# Minibinder variants against the eIF-4F 25 kDa subunit

The target was the eIF-4F 25 kDa subunit from Schizophora.

Target sequence: MASAQVQSFDIMKQQDQQHQLNSIHKHHHHHEGVPLESNSPEPIDEEIYQVEYKHPLEHVWTLWYLENDRTKHWKDMLNEITEIDSVETFWSLYHTIKTPAELKIGCDYSVFKKGIKPMWEDEANIKGGRWLVTVSKSAKAELDQIWLDILLLMVGQNFEYSDEICGAVINIRNKSNKISVWTANGSNEMAILEIGQKLKILLHLQSHSLQYQLHSDAMSKFNSGVKSVYTL

Starting binder sequence: MSEELIRELEELMRLVEEERREEAKELLRKMIRKYRAEGKKATVFLAEALLSHIELSPPPGSPNTQKYFIAYLVRRRIPEVAKE

Structure prediction before any mutation:
């Protein structure tokens, strides 16, 4: 499932050499007299884990990858990678691609409901906003854990107002990293607060500032810094 | 849902919360064998989805978040499982 599309981008994990050698040894000792034709260990991707059933998610999600490549036009920096439609596809992808902590500065991952682009200009996003968490550059394990937890909560429809969620974005930047959950309606206070309060409690963000910002305010030229409509 | 299945799912949630992954997987394998023998296809499908999640996920840094994803998979299948 982590298809040729994923392989065409610089986000593929490298396999452990020792794991590959152990796989070859284990594979070759199961049956005497059978021709031995494995030249390499089985890769850790969807092909190794041939699951006869895929267990569908509530929604289909799309993974996007933004690479800050100064040789490309800005429109070419954002790439639609693959769809996530099942428990198995979700984990296959997670294991195939680099973690956020392994990404280069200037790169993003975005995971959005199918049909919603990870751009504030999208019809689903234009009137919305985001809950924002800032994570220090030194907290790499925490960064990766918060990201995975947000994906699981989001994909698993764990909010009373899950229909308001558009997607999640993680930004790898020089001074700090940012993780955001995008919501559709910036005037829906009940949904915004329910989502933010759950994020704070379930992700143990008591020591982090969790701020909600309207997309329209982030694009305004009248503020020297973006004001938060809510802070938790 | 049967009282037996409810107790099994409650035990699964406890094992996940306590980060006892191998026991959680073994419980699910036992459930799959039992309910397959009873012809309870929807219940087997649910248990297989839960097993896939636990087998494929990394060791949790946040067991509460993994617990909530398991709860989601259960909720999604309750209508079909309840008929069995």
């Amino acid at each position: 499932m982590a298809s040729a599309q994923v392989q065409s981008f610089d986000i593929m994990k490298q396999q452990d050499q020792q794991h590959q050698l152990n796989s070859i040894h284990k594979h070759h000792h199961h049956h005497e007299g059978v021709p031995l034709e494995s030249n390499s260990p089985e890769p850790i991707d969807e092909e190794i884990y041939q699951v006869e059933y895929k267990h569908p998610l509530e929604h289909v999600w799309t993974l996007w990858y933004l690479e800050n490549d100064r040789t490309k036009h800005w429109k070419d920096m954002l790439n639609e990678i693959t769809e996530i439609d099942s428990v198995e596809t979700f984990w296959s992808l997670y294991h195939t691609i680099k973690t956020p902590a392994e990404l280069k500065i200037g790169c993003d991952y975005s995971v959005f409901k199918k049909g919603i682009k990870p751009m504030w200009e999208d019809e689903a996003n234009i009137k919305g906003g985001r809950w924002l968490v800032t994570v220090s550059k030194s907290a790499k394990a925490e960064l990766d854990q918060i990201w995975l937890d947000i994906l699981l909560l989001m994909v698993g429809q764990n909010f009373e107002y899950s229909d308001e969620i558009c997607g999640a974005v993680i930004n790898i930047r020089n001074k700090s990293n940012k993780i955001s959950v995008w919501t559709a309606n910036g005037s829906n206070e009940m949904a915004i607060l329910e989502i933010g309060q759950k994020l704070k409690i379930l992700l143990h963000l008591q020591s982090h500032s969790l701020q909600y910002q309207l997309h329209s305010d982030a694009m305004s030229k009248f503020n020297s810094g973006v004001k938060s409509v809510y802070t938790l | 849902m049967s009282e037996e299945l409810i107790r099994e799912l409650e035990e699964l949630m406890r094992l996940v919360e306590e980060e006892r992954r191998e026991e959680a997987k073994e419980l699910l394998r036992k459930m799959i064998r039992k309910y397959r023998a009873e012809g309870k296809k929807a219940t087997v499908f649910l248990a297989e989805a839960l097993l896939s999640h636990i087998e494929l996920s990394p060791p949790p840094g946040s067991p509460n978040t993994q617990k909530y994803f398991i709860a989601y998979l259960v909720r999604r299948r309750i209508p079909e499982v309840a008929k069995e």

All structures were computer models, and every effect on binding was predicted from them rather than measured.

## Round 1: Pro60Ser

Binder Pro60, in the loop between helices 3 and 4, only grazed target Gln145. Pro60Ser made predicted binding stronger, and the variant became the template, the design on which further mutations were made.

Serine likewise just brushed Gln145, while binder Arg75 gained a hydrogen bond to the backbone of target Gly156. Removing proline's constraint may have let the loop and next helix settle differently.

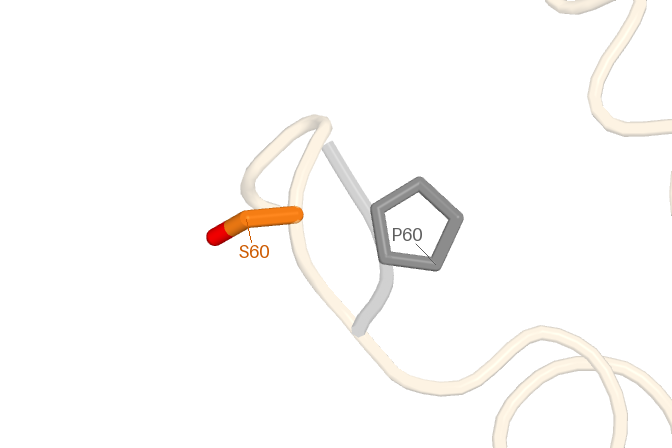
Pro60Ser, with the old binder laid onto the new pose, the old side chain gray and the new orange; target residues, blue elsewhere, are too distant to appear. The close-ups each come from a single predicted structure, whose polar contacts are dashed; a bond that most other predictions lack is treated as absent in the text.

## Round 2: Glu48Lys + Thr65Ser + Tyr68Leu + Phe69Tyr

Binder Glu48, on helix 3, lightly touched target His55. On helix 4, Thr65 lay against target Asp149, Leu152 and Leu153, Tyr68 against target Leu153 and Leu202, and Phe69 against target Leu57, Val87, Leu152, Val155 and Gly156. The combination was flagged for a large drop in predicted affinity, and the template was kept.

The variant could not be placed reliably, so its contacts were unknown. Burying a hydroxyl in Phe69's largely nonpolar pocket may have been costly, but no mutation could be singled out.

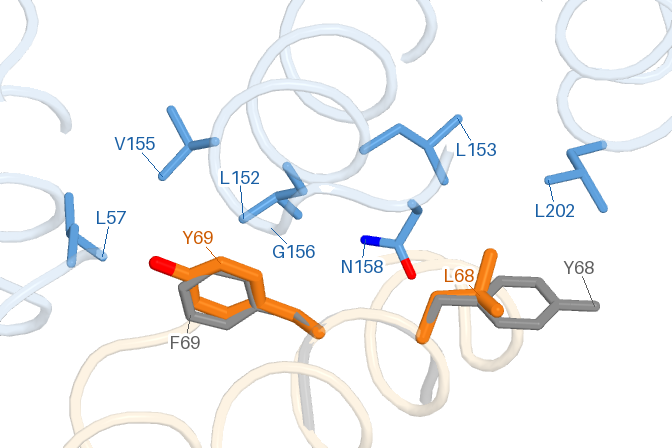
Phe69Tyr + Tyr68Leu laid onto the earlier pose, with target Leu57, Leu152, Leu153, Val155 and Leu202.

## Round 3: Tyr68Leu

Binder Tyr68, on helix 4, rested on target Leu153 and Leu202. With Tyr68Leu introduced alone, predicted affinity held about steady, and the template was unchanged.

Leucine reached only Leu202, the binder shifted, and its Ala49 lost a backbone hydrogen bond to target His55. The ring appeared dispensable, so this mutation alone was unlikely to explain round 2.

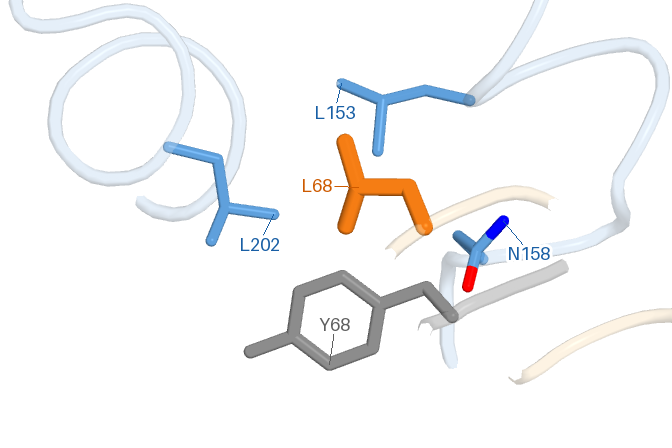
Tyr68Leu with target Leu153, Asn158 and Leu202.

## Round 4: Leu56Met

Binder Leu56, on helix 3, contacted target Glu88 and Trp91, and its backbone hydrogen-bonded to target His95. The Leu56Met mutation left predicted affinity much as it was and was not retained.

Methionine preserved those interactions and added target Ser92. Its extra reach apparently offered little that leucine did not.

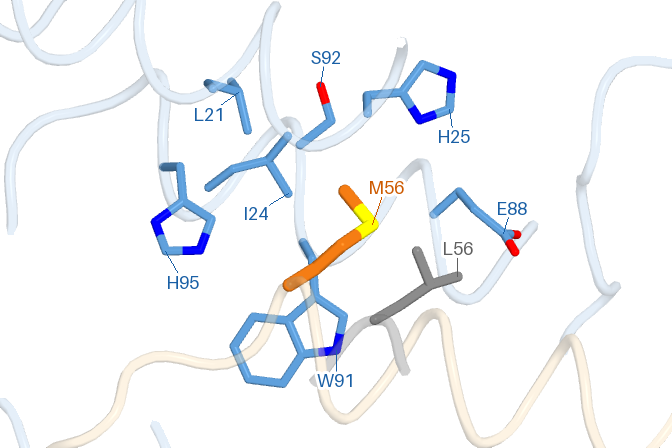
Leu56Met with target Glu88, Trp91, Ser92 and His95.

## Round 5: Glu55Phe

Binder Glu55, on helix 3, had no persistent contact with the target. Predicted binding by the Glu55Phe variant trailed that of the template, so it was set aside.

Phenylalanine only skimmed target Glu47. The contacts did not explain the loss, although a large nonpolar ring with little to cover may have been a liability.

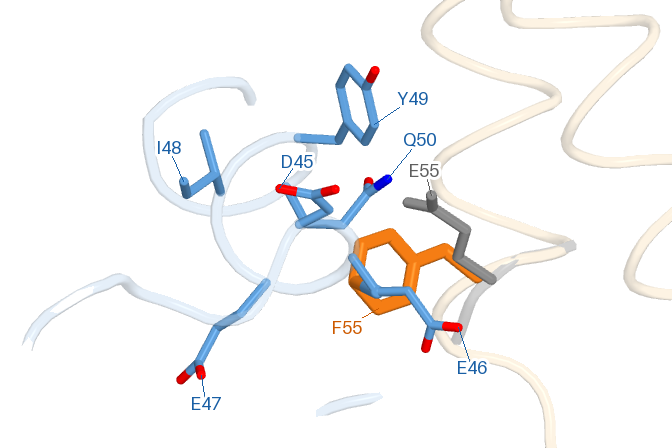
Glu55Phe with the target stretch from Asp45 to Gln50.

## Round 6: Phe45Asp + Tyr72Arg + Arg75Met + Arg77Glu

Binder Phe45, on helix 3, leaned on target His55. On helix 4, Tyr72 lay against target Glu58, Gly156 and Gln157 and hydrogen-bonded to the Glu58 backbone. Binder Arg75 bonded to the backbone of target Gly156, and Arg77 grazed target Pro56. What happened to predicted binding was that it fell steeply, and the template stood.

Asp45 scarcely reached His55, Arg72 turned to the Gln157 backbone and target Asn158, and Met75 and Glu77 made no lasting contact. The binder moved, and its Ala49, Tyr68 and Phe69 also lost interactions. Losing aromatic packing and backbone bonds together probably hurt, though the blame could not be divided.

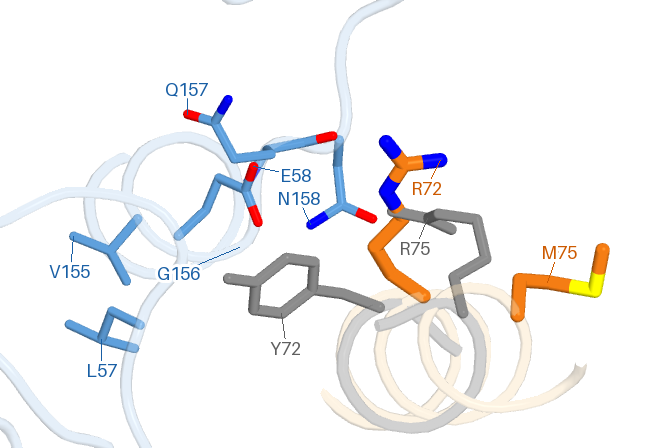
Tyr72Arg + Arg75Met with target Glu58, Gly156, Gln157 and Asn158.

## Round 7: Gly61Val

Binder Gly61, in the loop before helix 4, made only glancing contact with target Gln145. Gly61Val made predicted binding much stronger, and the variant became the template.

Valine packed against target Leu152, plausibly covering a nonpolar patch that glycine, with no side chain, had left open. The gain came even though binder Phe69 lost contact with target Leu57, and binder Ala49 and Arg75 lost their hydrogen bonds to target His55 and Gly156.

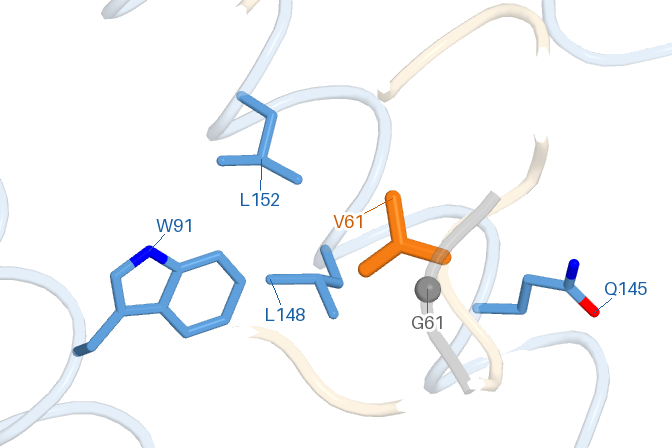
Gly61Val with target Trp91, Gln145, Leu148 and Leu152.

## Round 8: Tyr72Thr

Binder Tyr72, on helix 4, still spanned target Glu58, Gly156 and Gln157 and bonded to the Glu58 backbone. Tyr72Thr registered a large fall in predicted affinity and was dropped.

Threonine instead hydrogen-bonded to target Asn158, and binder Tyr68 lost contact with target Leu153. The short side chain presumably could not bridge the two target loops as tyrosine's ring and hydroxyl had.

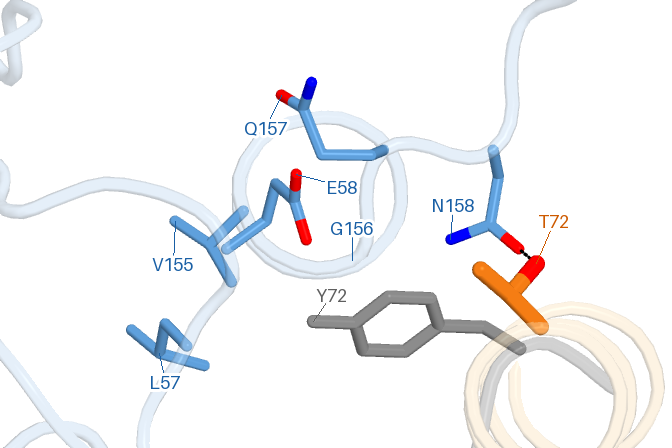
Tyr72Thr with target Glu58, Gly156, Gln157 and Asn158.

## Round 9: Arg36Leu

Binder Arg36 sat on helix 2 without a regular partner on the target. With Arg36Leu introduced, predicted affinity stayed about level, and the template kept arginine.

Leucine found no partner either, suggesting that the positive charge here contributed little to the interface.

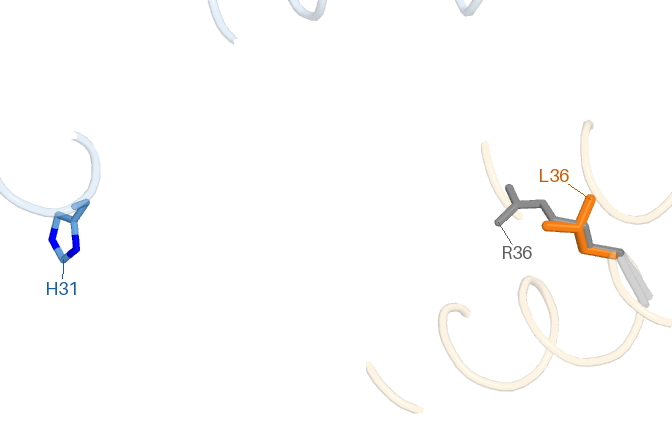
Arg36Leu with target His31.

## Round 10: Glu55Thr

In this template, binder Glu55 on helix 3 just brushed target His27. The Glu55Thr mutation spared predicted affinity but was not carried forward.

The pose changed, and threonine made no sustained contact. Since the acid could be removed here, the loss in round 5 more likely reflected phenylalanine itself, although the templates differed.

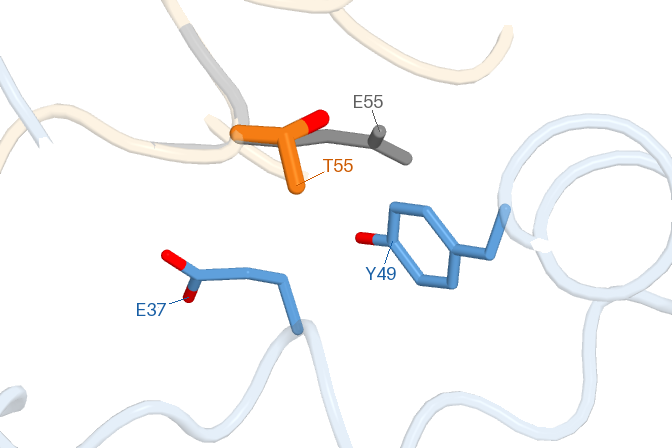
Glu55Thr, with the old binder laid onto the new pose, beside target Glu37 and Tyr49.

## Round 11: Asn64Glu + Thr65Met + Tyr68Leu + Arg77Tyr

All four positions lay on binder helix 4. Asn64 had no stable contact, while Thr65 hydrogen-bonded to target Asp149 and packed against it and Leu152. Binder Tyr68 touched target Leu153, Asn158 and Leu202, and Arg77 skimmed target Pro56. Predicted binding by this variant surpassed that of the template, which it replaced.

In a shifted pose, Glu64, Met65 and Leu68 gathered around target Leu202, with Met65 also covering Asp149 and Leu153. Tyr77 hydrogen-bonded to the Pro56 backbone. Binder Ser52, Pro58 and Leu73 gained packing against target Glu88, His95 and Val87, respectively. Better seating at both ends of the helix may have explained the gain. Tyr68Leu had been neutral on an earlier template, but the credit here belonged to the set.

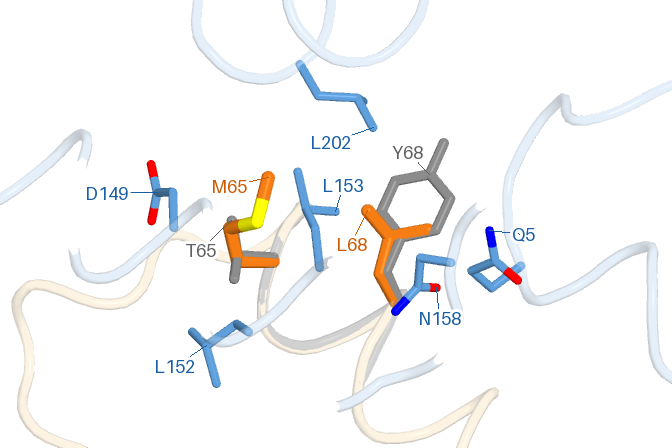
Thr65Met + Tyr68Leu, with the old binder laid onto the new pose, beside target Asp149, Leu152, Leu153 and Leu202.

## Round 12: Leu56Gln

Binder Leu56, on helix 3, still lay against target Glu88 and Trp91, with its backbone bonded to target His95. With Leu56Gln, predicted binding essentially stayed put, and so did the template.

Glutamine kept the Trp91 contact and the His95 bond but not the Glu88 contact. Binder Ser52 and Pro58 lost their recently gained packing. As with methionine, the tolerance suggested that reaching Trp91 and keeping the backbone bond were enough.

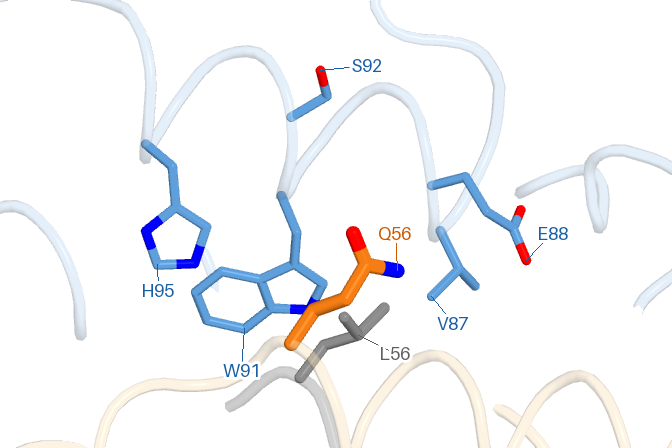
Leu56Gln with target Glu88, Trp91 and His95.

## Round 13: Ser52Lys + Leu68His + Phe69Met + Tyr72Trp

Binder Ser52, on helix 3, touched and hydrogen-bonded to target Glu88. On helix 4, Leu68 met target Leu202, Phe69 covered target Leu152, Val155 and Gly156, and Tyr72 bridged target Glu58, Gly156 and Gln157. Together the mutations made predicted binding weaker, and none was kept.

Lys52 stayed against Glu88 without the hydrogen bond, His68 held Leu202, and Met69 lost Val155. Trp72 exchanged Glu58, including the backbone bond, for target Leu57. Binder Leu73, Arg75 and Arg76 also lost interactions. A poorer fit along helix 4 was a plausible cause, but no mutation was isolated.

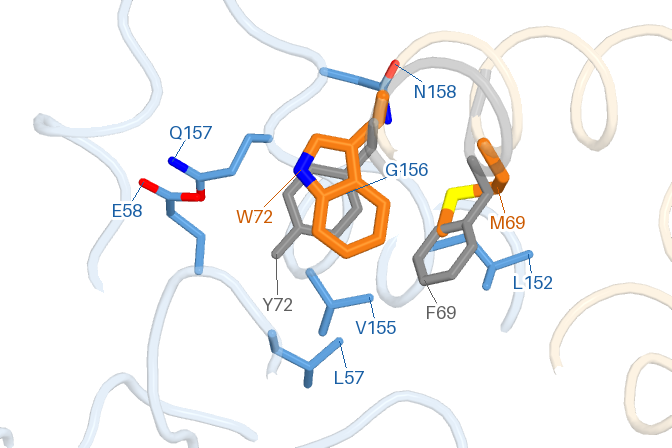
Tyr72Trp + Phe69Met with target Leu57, Glu58, Leu152, Val155, Gly156 and Gln157.

## Round 14: Arg36Phe

Binder Arg36, on helix 2, remained without a consistent target contact. Predicted affinity came back essentially flat for Arg36Phe, and the template was retained.

Phenylalanine did not engage the target, and binder Pro58 lost contact with target Tyr94 at no evident cost. As with leucine, the position appeared to lie outside the interface.

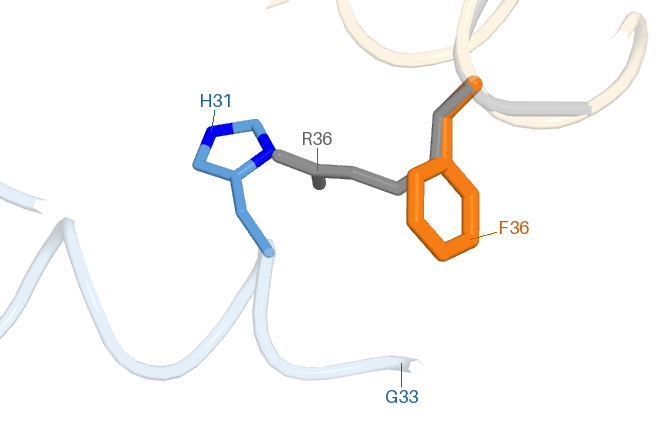
Arg36Phe, with the old binder laid onto the new pose, near target His31 and Gly33.

## Round 15: Arg36Glu + Phe45Lys + Ser57Ala + Phe69Arg

Binder Arg36 on helix 2 had no steady partner, Phe45 on helix 3 covered target His55 and Pro56, and loop residue Ser57 touched target Trp91. Binder Phe69 on helix 4 sat against target Leu152, Val155 and Gly156. With these mutations introduced, predicted affinity fell sharply, and the variant was discarded.

Glu36 stayed unengaged and Ala57 still met Trp91, but Lys45 only grazed His55 and Arg69 retained only Leu152. The binder shifted, its Leu73 left target Val87, and its Tyr77 lost the bond to Pro56. Putting charges in place of two packed rings was the likeliest cause, although neither change was tested alone.

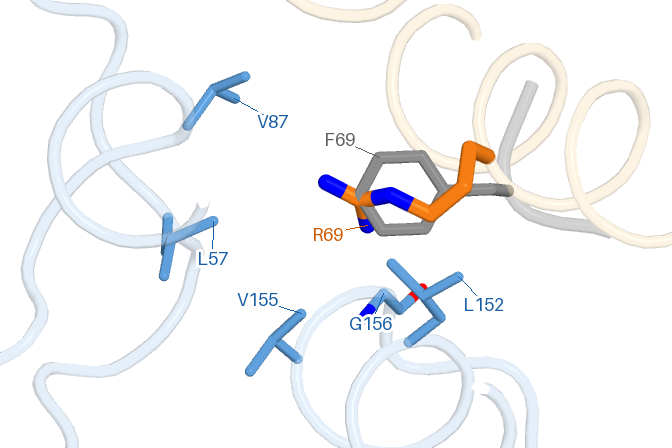
Phe69Arg with target Leu57, Val87, Leu152, Val155 and Gly156.

## Round 16: Ala71Glu

Binder Ala71 lay on helix 4 but made no lasting contact with the target. The Ala71Glu mutation left predicted affinity about the same and was not adopted.

Glutamate was equally unengaged, probably because it faced solvent, where a charge is easily accommodated.

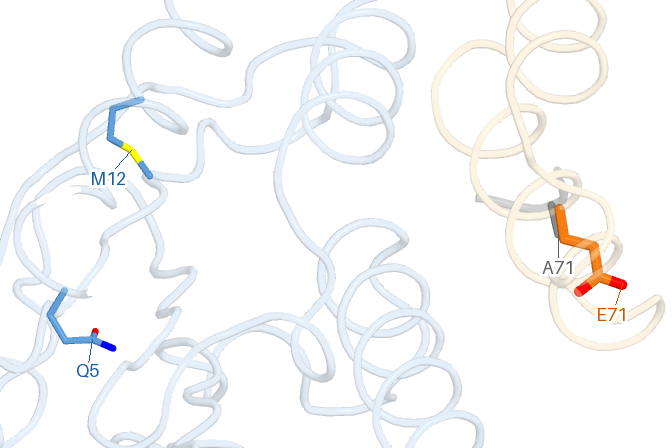
Ala71Glu with target Gln5 and Met12.

## Pro60Ser + Gly61Val + Asn64Glu + Thr65Met + Tyr68Leu + Arg77Tyr

The best design was the round 11 template, which also carried the mutations from rounds 1 and 7. Its predicted binding was far better than that of the start, and its interface was modelled with confidence.

Final binder sequence: MSEELIRELEELMRLVEEERREEAKELLRKMIRKYRAEGKKATVFLAEALLSHIELSPPSVSPEMQKLFIAYLVRRYIPEVAKE

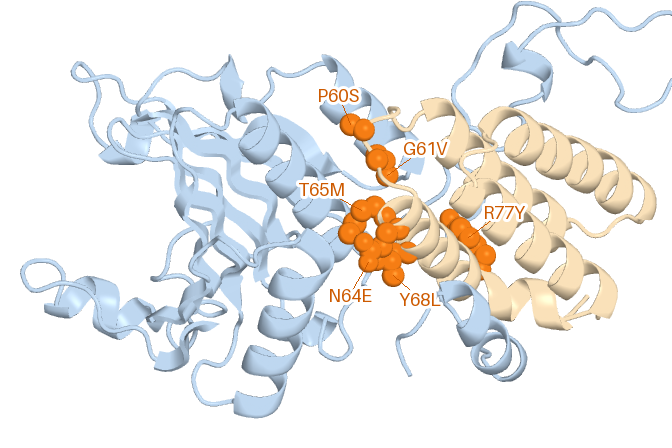
The final complex, with the target pale blue, the binder pale orange and side chains that differ from the start as orange spheres.

## What the predictions favored

The predictions favored a binder that covered the target's nonpolar surface around Trp91, Leu152, Leu153 and Leu202 and hydrogen-bonded to the loop backbones beside it. The clearest single-mutation evidence supported a compact hydrophobic side chain at binder position 61, where valine ended against target Trp91 and Leu152, and tyrosine at 72, reaching the backbone of target Glu58. Serine was preferred to proline at 60. Binder Glu64, Met65, Leu68 and Tyr77 were favored as a group.

Binder Phe45 and Phe69 looked worth keeping, though they were only ever changed alongside other residues. Binder His53 and Pro58 against target Trp91, and binder Arg76 along target Pro56 to Glu58, also formed part of the interface but were never varied. Positions 36, 56 and 71 tolerated the substitutions tried, without gain.

The predictions argued against shortening Tyr72 or placing phenylalanine at 55. Less directly, they also argued against arginine or tryptophan at 72, and against charged side chains at 45 or 69.